# Fitting a minibinder to a DUF2000 protein

The target is a DUF2000 domain-containing protein from Bacillota, possibly just one domain of it: MKCIMIVDENLPTGIIANTTAALGISLASAVNGLIGKKLLDKDGRTHQGITNIPIPILTLSKEEIKVRYDELLEKQDEDIHVIGFSEIAQKSLNYDDYGVKLLGVSKSEINYLGLCLYGPKKKINKLTGNLKMLR

The starting minibinder has 66 residues: QDIKVIFKDLDELREKEGDEVNDEYVRDSFMQFLDPDEPLEESVKEFQEYGLPNLRKYVDLEVIDN

Predicted complex (target, then binder):
Amino acid sequence: MKCIMIVDENLPTGIIANTTAALGISLASAVNGLIGKKLLDKDGRTHQGITNIPIPILTLSKEEIKVRYDELLEKQDEDIHVIGFSEIAQKSLNYDDYGVKLLGVSKSEINYLGLCLYGPKKKINKLTGNLKMLR
Amino acid sequence: QDIKVIFKDLDELREKEGDEVNDEYVRDSFMQFLDPDEPLEESVKEFQEYGLPNLRKYVDLEVIDN
């Protein structure tokens, strides 16, 4: 199993950071077992569990992210979790506002700041292995 | 274990992939293929099959002991 995220590298750093944080929270709810156990340091302090898998951050243009997300959603490969973080989500005041706005648009009107893929390693590598890392 | 980055033609690679390409650039691109549950040789195979086209063509990765 492998996880990757894709963002538009031309977004402001804070927007990229927030996008990946939001996608990470959604992924941890959608897929069990991605959070490791609490750990102790040498002084006996407890550190909260965090992701137990690598999460490479890759880049595509805004236009390519939309094409890729729409294609993945149409394909509906049951082995691959696909999560998108849209401009609508980013601009919404709260989750109720997000829900109202999202009902008012079609797929052609939605653009994404980033997406997350989780699935079998070879399938993910075939889809995203040729993308550049966020630098 | 570690990898050794071998450039077949760095000037040509930079012409196609960009002037920023160096040892660190290749290592960063390779890191997405690391798998804690697999030997490093498997990650090298995934890089060679699925990685950036210009890197696959102009870079060899060798697994080395250290």

The site is rich in positive charge. It spans a target helix bearing K121, K122 and K126, a loop from G129 to R135, and a patch around K2, P54 and P56. All structures and binding outcomes here come from computation, with nothing measured. Each round alters the baseline, the best design so far.

## 1. Y50→H

Can histidine replace tyrosine in the binder's third helix? The design ranks worse. H50 keeps tyrosine's packing against target N125 and K126 and its backbone hydrogen bond with N130, but binder E46 loses its salt bridge to target K122. The smaller, more polar ring may fit less well.

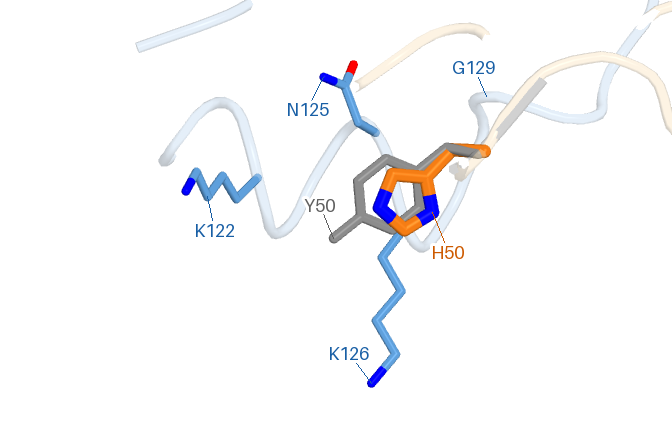
Y50→H beside target K122, N125 and K126, with the old side chain gray, the new one orange and target residues blue. Dashes in these pictures mark polar contacts in a single prediction; a bond that most other predictions lack is treated as absent in the text.

## 2. Y50→F

What about phenylalanine there? The ranking hardly moves, and Y50 stays. F50 makes the same contacts, suggesting that the ring matters more than tyrosine's hydroxyl.

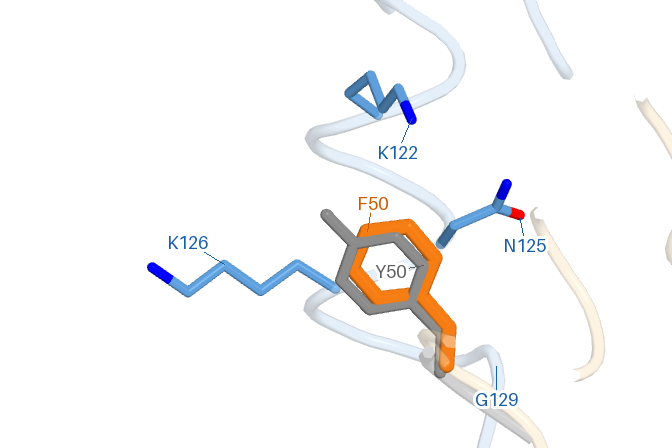
Y50→F beside target K122, N125 and K126.

## 3. Q32→S/E46→Y

What happens with serine in helix 2 and tyrosine in helix 3? The modelled interface deteriorates, and the binder cannot be placed reliably. In the baseline, Q32 hydrogen-bonds to target K2, G129 and L131, while E46 engages K122 and N125. Either substitution could be responsible.

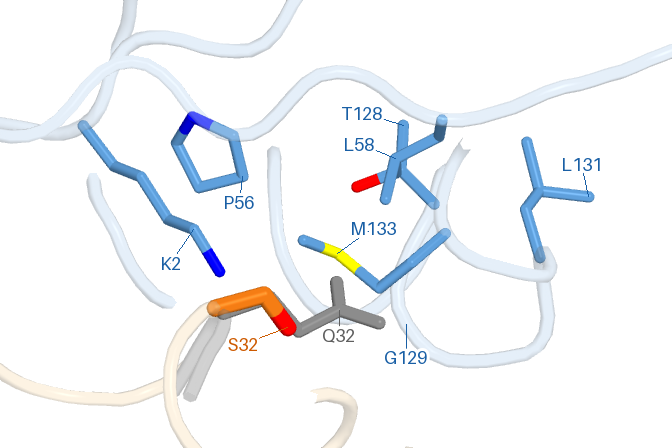
Q32→S among target K2, P56, G129 and L131.

## 4. L52→Q

Does the loop after helix 3 need its leucine? With glutamine the design ranks about the same, so the baseline stands. Both side chains rest against target N130 and K132, a spot that apparently accepts a polar group.

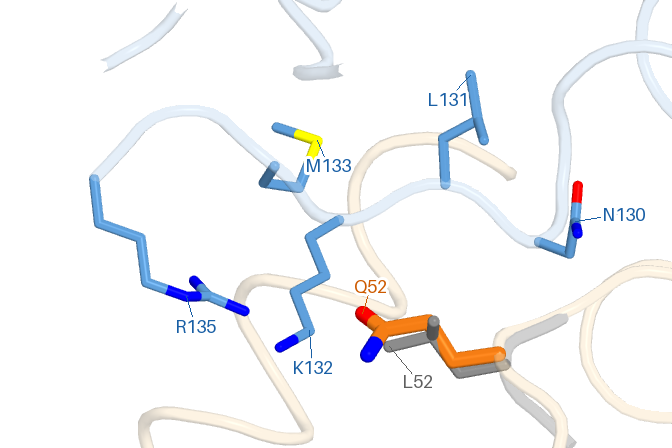
L52→Q near target N130 and K132.

## 5. E42→K/L52→P

How does a charge reversal in helix 3 fare alongside a loop proline? The pair ranks worse. K42 gives up the salt bridge to target K122, which it may now repel, and P52 keeps N130 but loses K132. Binder Y25 and D28 gain contacts with target M133, but binder E17 loses its bridge to K132, and Q32 its bonds to the G129 and L131 backbone.

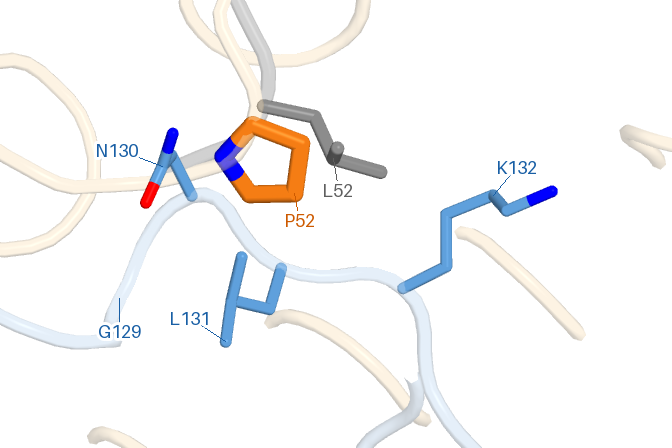
L52→P near target N130 and K132.

## 6. E38→Q

What if an acid in the loop after helix 2 becomes an amide? The modelled interface improves, and Q38 enters the baseline. E38 only grazes target K121, whereas Q38 hydrogen-bonds to it. Binder E46 also leaves target K122 and N125 for a salt bridge with K121, perhaps because a competing negative charge is gone.

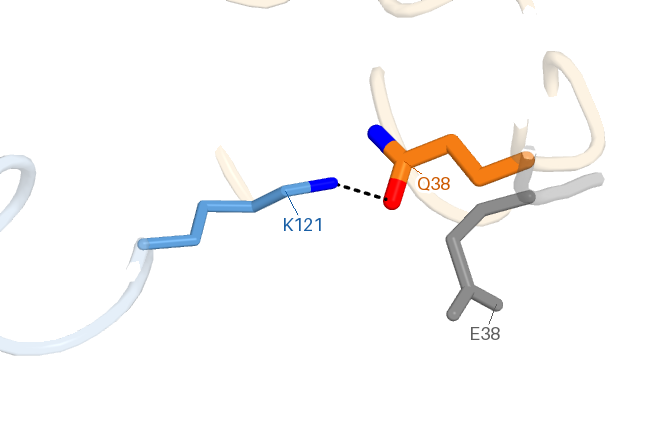
E38→Q beside target K121.

## 7. S29→E/G51→A

What comes of glutamate in helix 2 and alanine in the loop after helix 3? The modelled interaction gets stronger, and both are kept. S29 scarcely reaches target M133. E29 lies against K132, M133 and R135, hydrogen-bonds to the M133 backbone and forms a salt bridge with R135. Binder Q32 trades target G129 for M133. A51, like glycine, only brushes the target, so E29 seems the likelier contributor, though it is not tested alone.

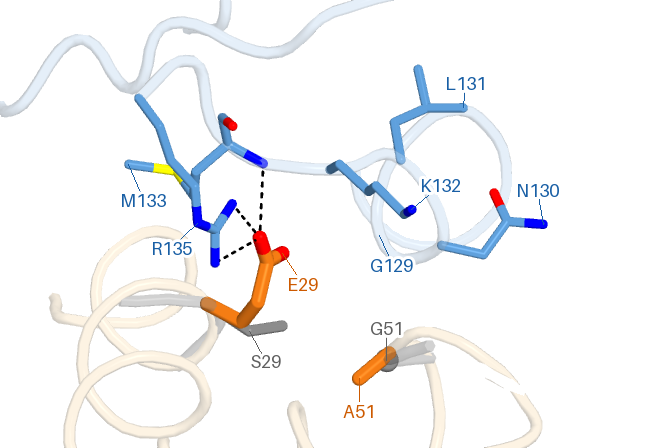
S29→E/G51→A along target G129, N130, K132, M133 and R135.

## 8. P36→A/L52→I

Do two modest loop substitutions matter? The design ranks far worse. A36 loses proline's contact with target P54, I52 retains leucine's partners, and binder E46 loses its bridge to target K121. Removing proline's rigidity or adding a branch near the backbone could each disturb a loop.

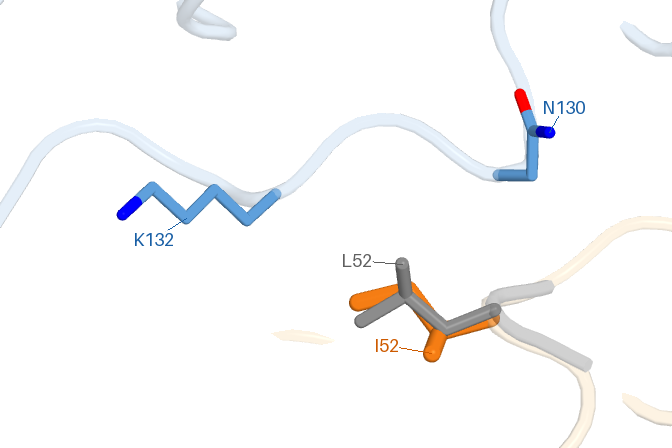
L52→I beside target N130 and K132.

## 9. D28→I/D35→E

How about isoleucine in helix 2 and a longer acid in the following loop? The ranking is essentially unchanged, and neither is kept. I28 exchanges a salt bridge with target R135 for packing against M133 and R135, while E35 preserves the bridge to K121. Binder Q32 regains target G129. Gains and losses may cancel.

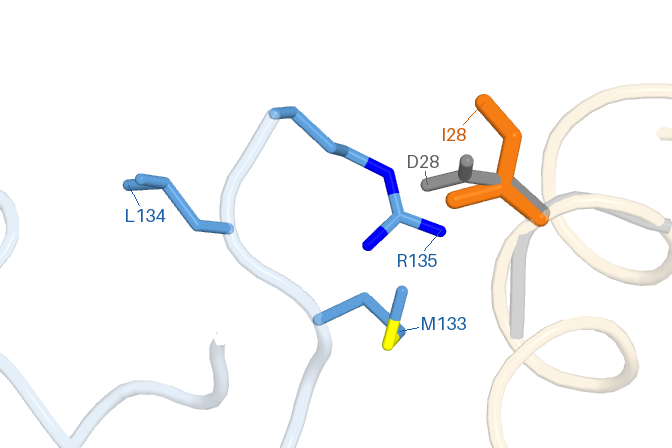
D28→I beside target M133, L134 and R135.

## 10. Y50→W/A51→L

What does extra bulk do at the end of helix 3? The modelled interface deteriorates sharply, with no dependable bound arrangement. The baseline's backbone meets target N130 here, so either larger side chain might crowd that close approach.

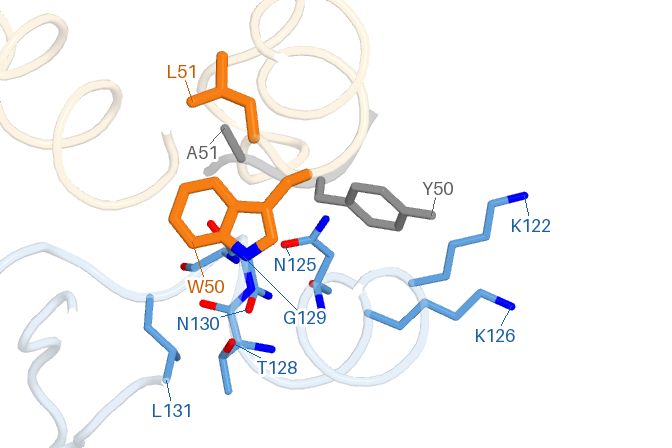
Y50→W/A51→L laid onto the earlier design's pose, near target N125, K126 and N130.

## 11. Y25→W/L52→D

And a larger ring in helix 2, with an acid at loop position 52? This design ranks better and becomes the baseline. W25 keeps tyrosine's packing and backbone hydrogen bond with target R135, and also reaches K132. D52 gives up target N130 but adds a salt bridge to K132. Both suit lysine, with its greasy stem and charged tip, so either may help.

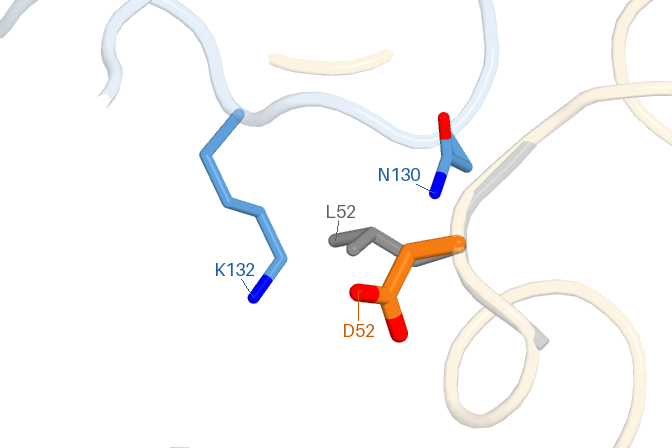
L52→D beside target N130 and K132.

## 12. W25→Y/Q32→Y

What if both of these helix 2 positions carry tyrosine? The modelled interaction gets weaker. Y25 loses target K132 and the backbone bond to R135, and binder D52 no longer rests against K132. Y32 drops glutamine's bond to target L131 but adds contacts with I4, I124, T128 and G129. A longer contact list evidently guarantees nothing, although the reversal at 25 obscures Y32's own effect.

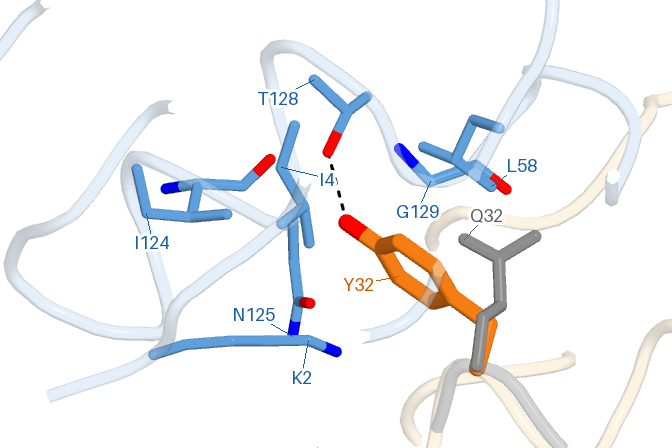
Q32→Y among target K2, I4, L58, I124 and T128.

## 13. E29→K/P36→K

How do lysines fare in helix 2 and the loop beyond it? They rank far worse. K29 loses glutamate's hold on target M133 and R135, and K36 leaves P54, only skimming target N52. Binder W25 also loses R135, and E17 its bridge to K132. Repulsion from the positive site is a plausible cause.

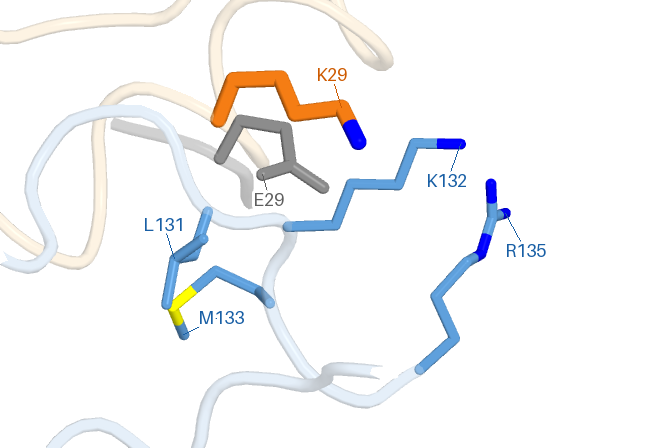
E29→K near target K132, M133 and R135.

## 14. D28→Y/E29→I

Can tyrosine and isoleucine stand in for neighbouring acids in helix 2? The modelled interface deteriorates greatly, and the binder's placement becomes uncertain. Both baseline acids form salt bridges with target R135, so removing them together probably leaves its charge without a partner.

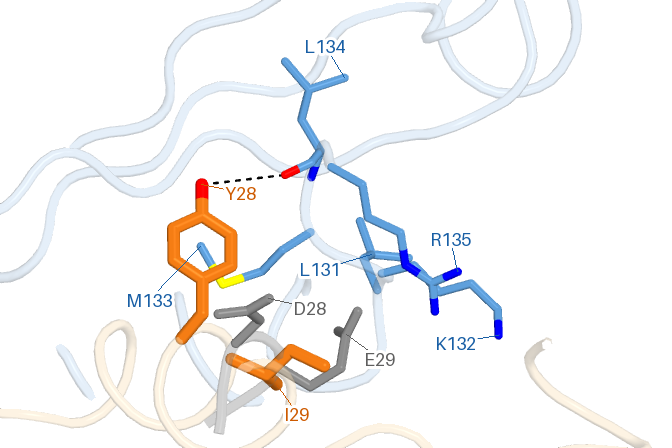
D28→Y/E29→I near target K132, M133 and R135.

## 15. D28→M

What if only D28 changes, to methionine? The design ranks level with the baseline, which keeps D28. M28 lies against target R135 in place of the salt bridge. As in round 9, this charge seems dispensable while binder E29 is present.

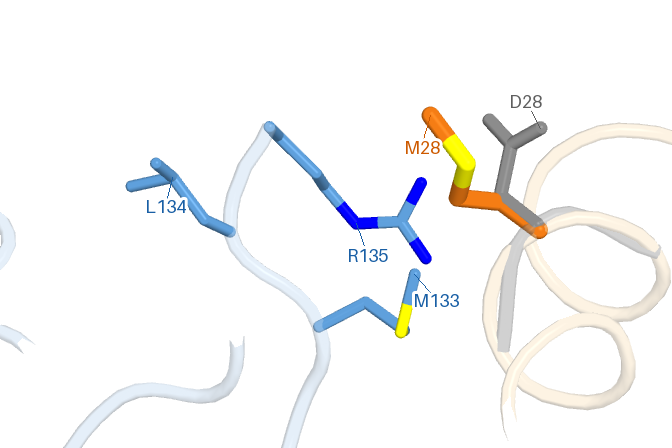
D28→M beside target M133, L134 and R135.

## 16. Y50→K

Could lysine's long chain do the work of the helix 3 ring? The modelled interaction gets much weaker, and no trustworthy pose emerges. The substitution removes the flat surface resting on target N125 and K126, and probably brings like charges together.

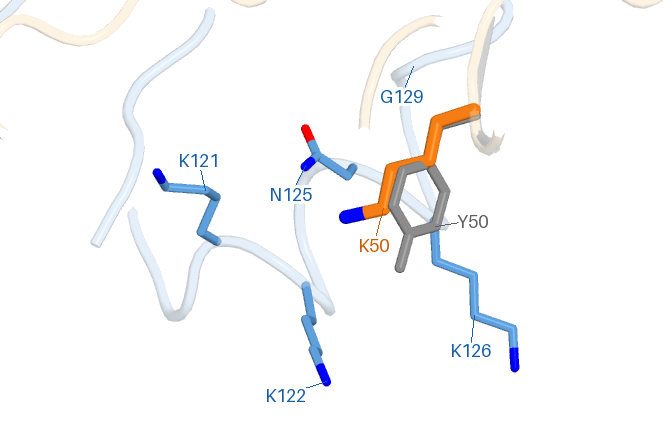
Y50→K laid onto the earlier design's pose, near target K122, N125 and K126.

## 17. W25→Q

How does glutamine compare with tryptophan in helix 2? It ranks far worse. Q25 hardly reaches target K132 and R135, and their salt bridges with binder E17 and E29 disappear. The broad ring may hold these flexible side chains where the acids can meet them.

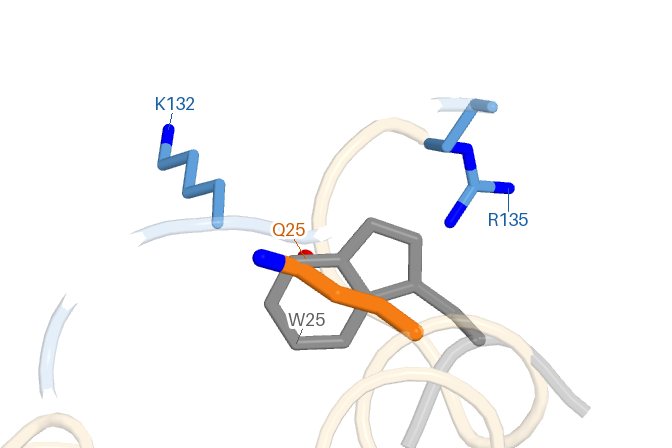
W25→Q beside target K132 and R135.

## 18. E46→Y

What does this helix 3 tyrosine do on its own? The modelled interface deteriorates. Y46 leans on target N125 but forfeits the salt bridge to K121, suggesting that charge pairing is worth more here than added packing.

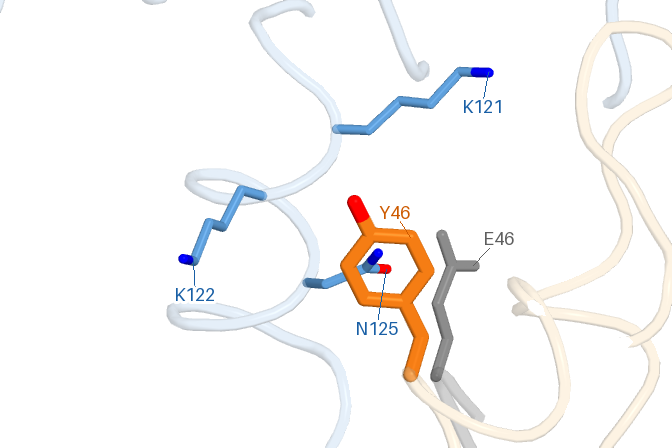
E46→Y beside target K121, K122 and N125.

## What this target wants

The best design comes from round 11, carries Y25→W/S29→E/E38→Q/G51→A/L52→D, and ranks far better than the start, with a confidently predicted interface.

Its sequence is: QDIKVIFKDLDELREKEGDEVNDEWVRDEFMQFLDPDQPLEESVKEFQEYADPNLRKYVDLEVIDN

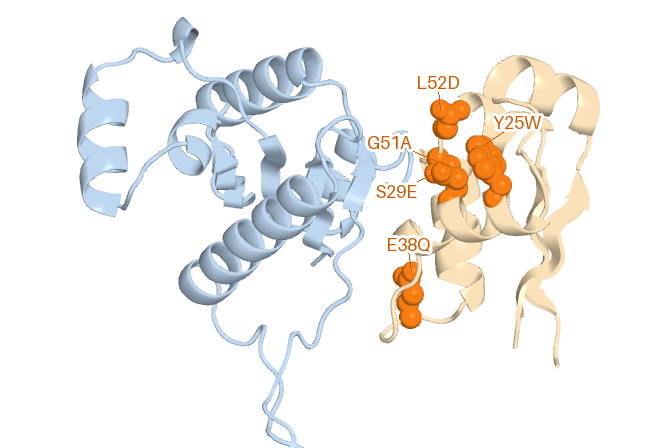
The final complex, with the target pale blue, the binder pale orange and side chains that differ from the start as orange spheres.

The predictions favor aromatic rings supported by well-placed acids. Against target K132 through R135, that means tryptophan at binder position 25 and glutamate at 29, with E17 and D52 pairing with K132. Against the target helix, they favor tyrosine or phenylalanine at 50, and D35, Q38 and E46 around K121. Neutral Q38 outranks glutamate, so placement appears to matter more than total negative charge. Binder Q32 and P36 cover target K2, P56 and P54 and seem worth keeping, though neither is changed alone.

Binder position 28 tolerates a hydrophobic side chain, and 52 accepts leucine or glutamine in the starting design. The predictions disfavor lysines facing this positive site, glutamine at 25, histidine at 50, tyrosine at 46, enlarging 50 and 51 together, and removing both acids that meet target R135.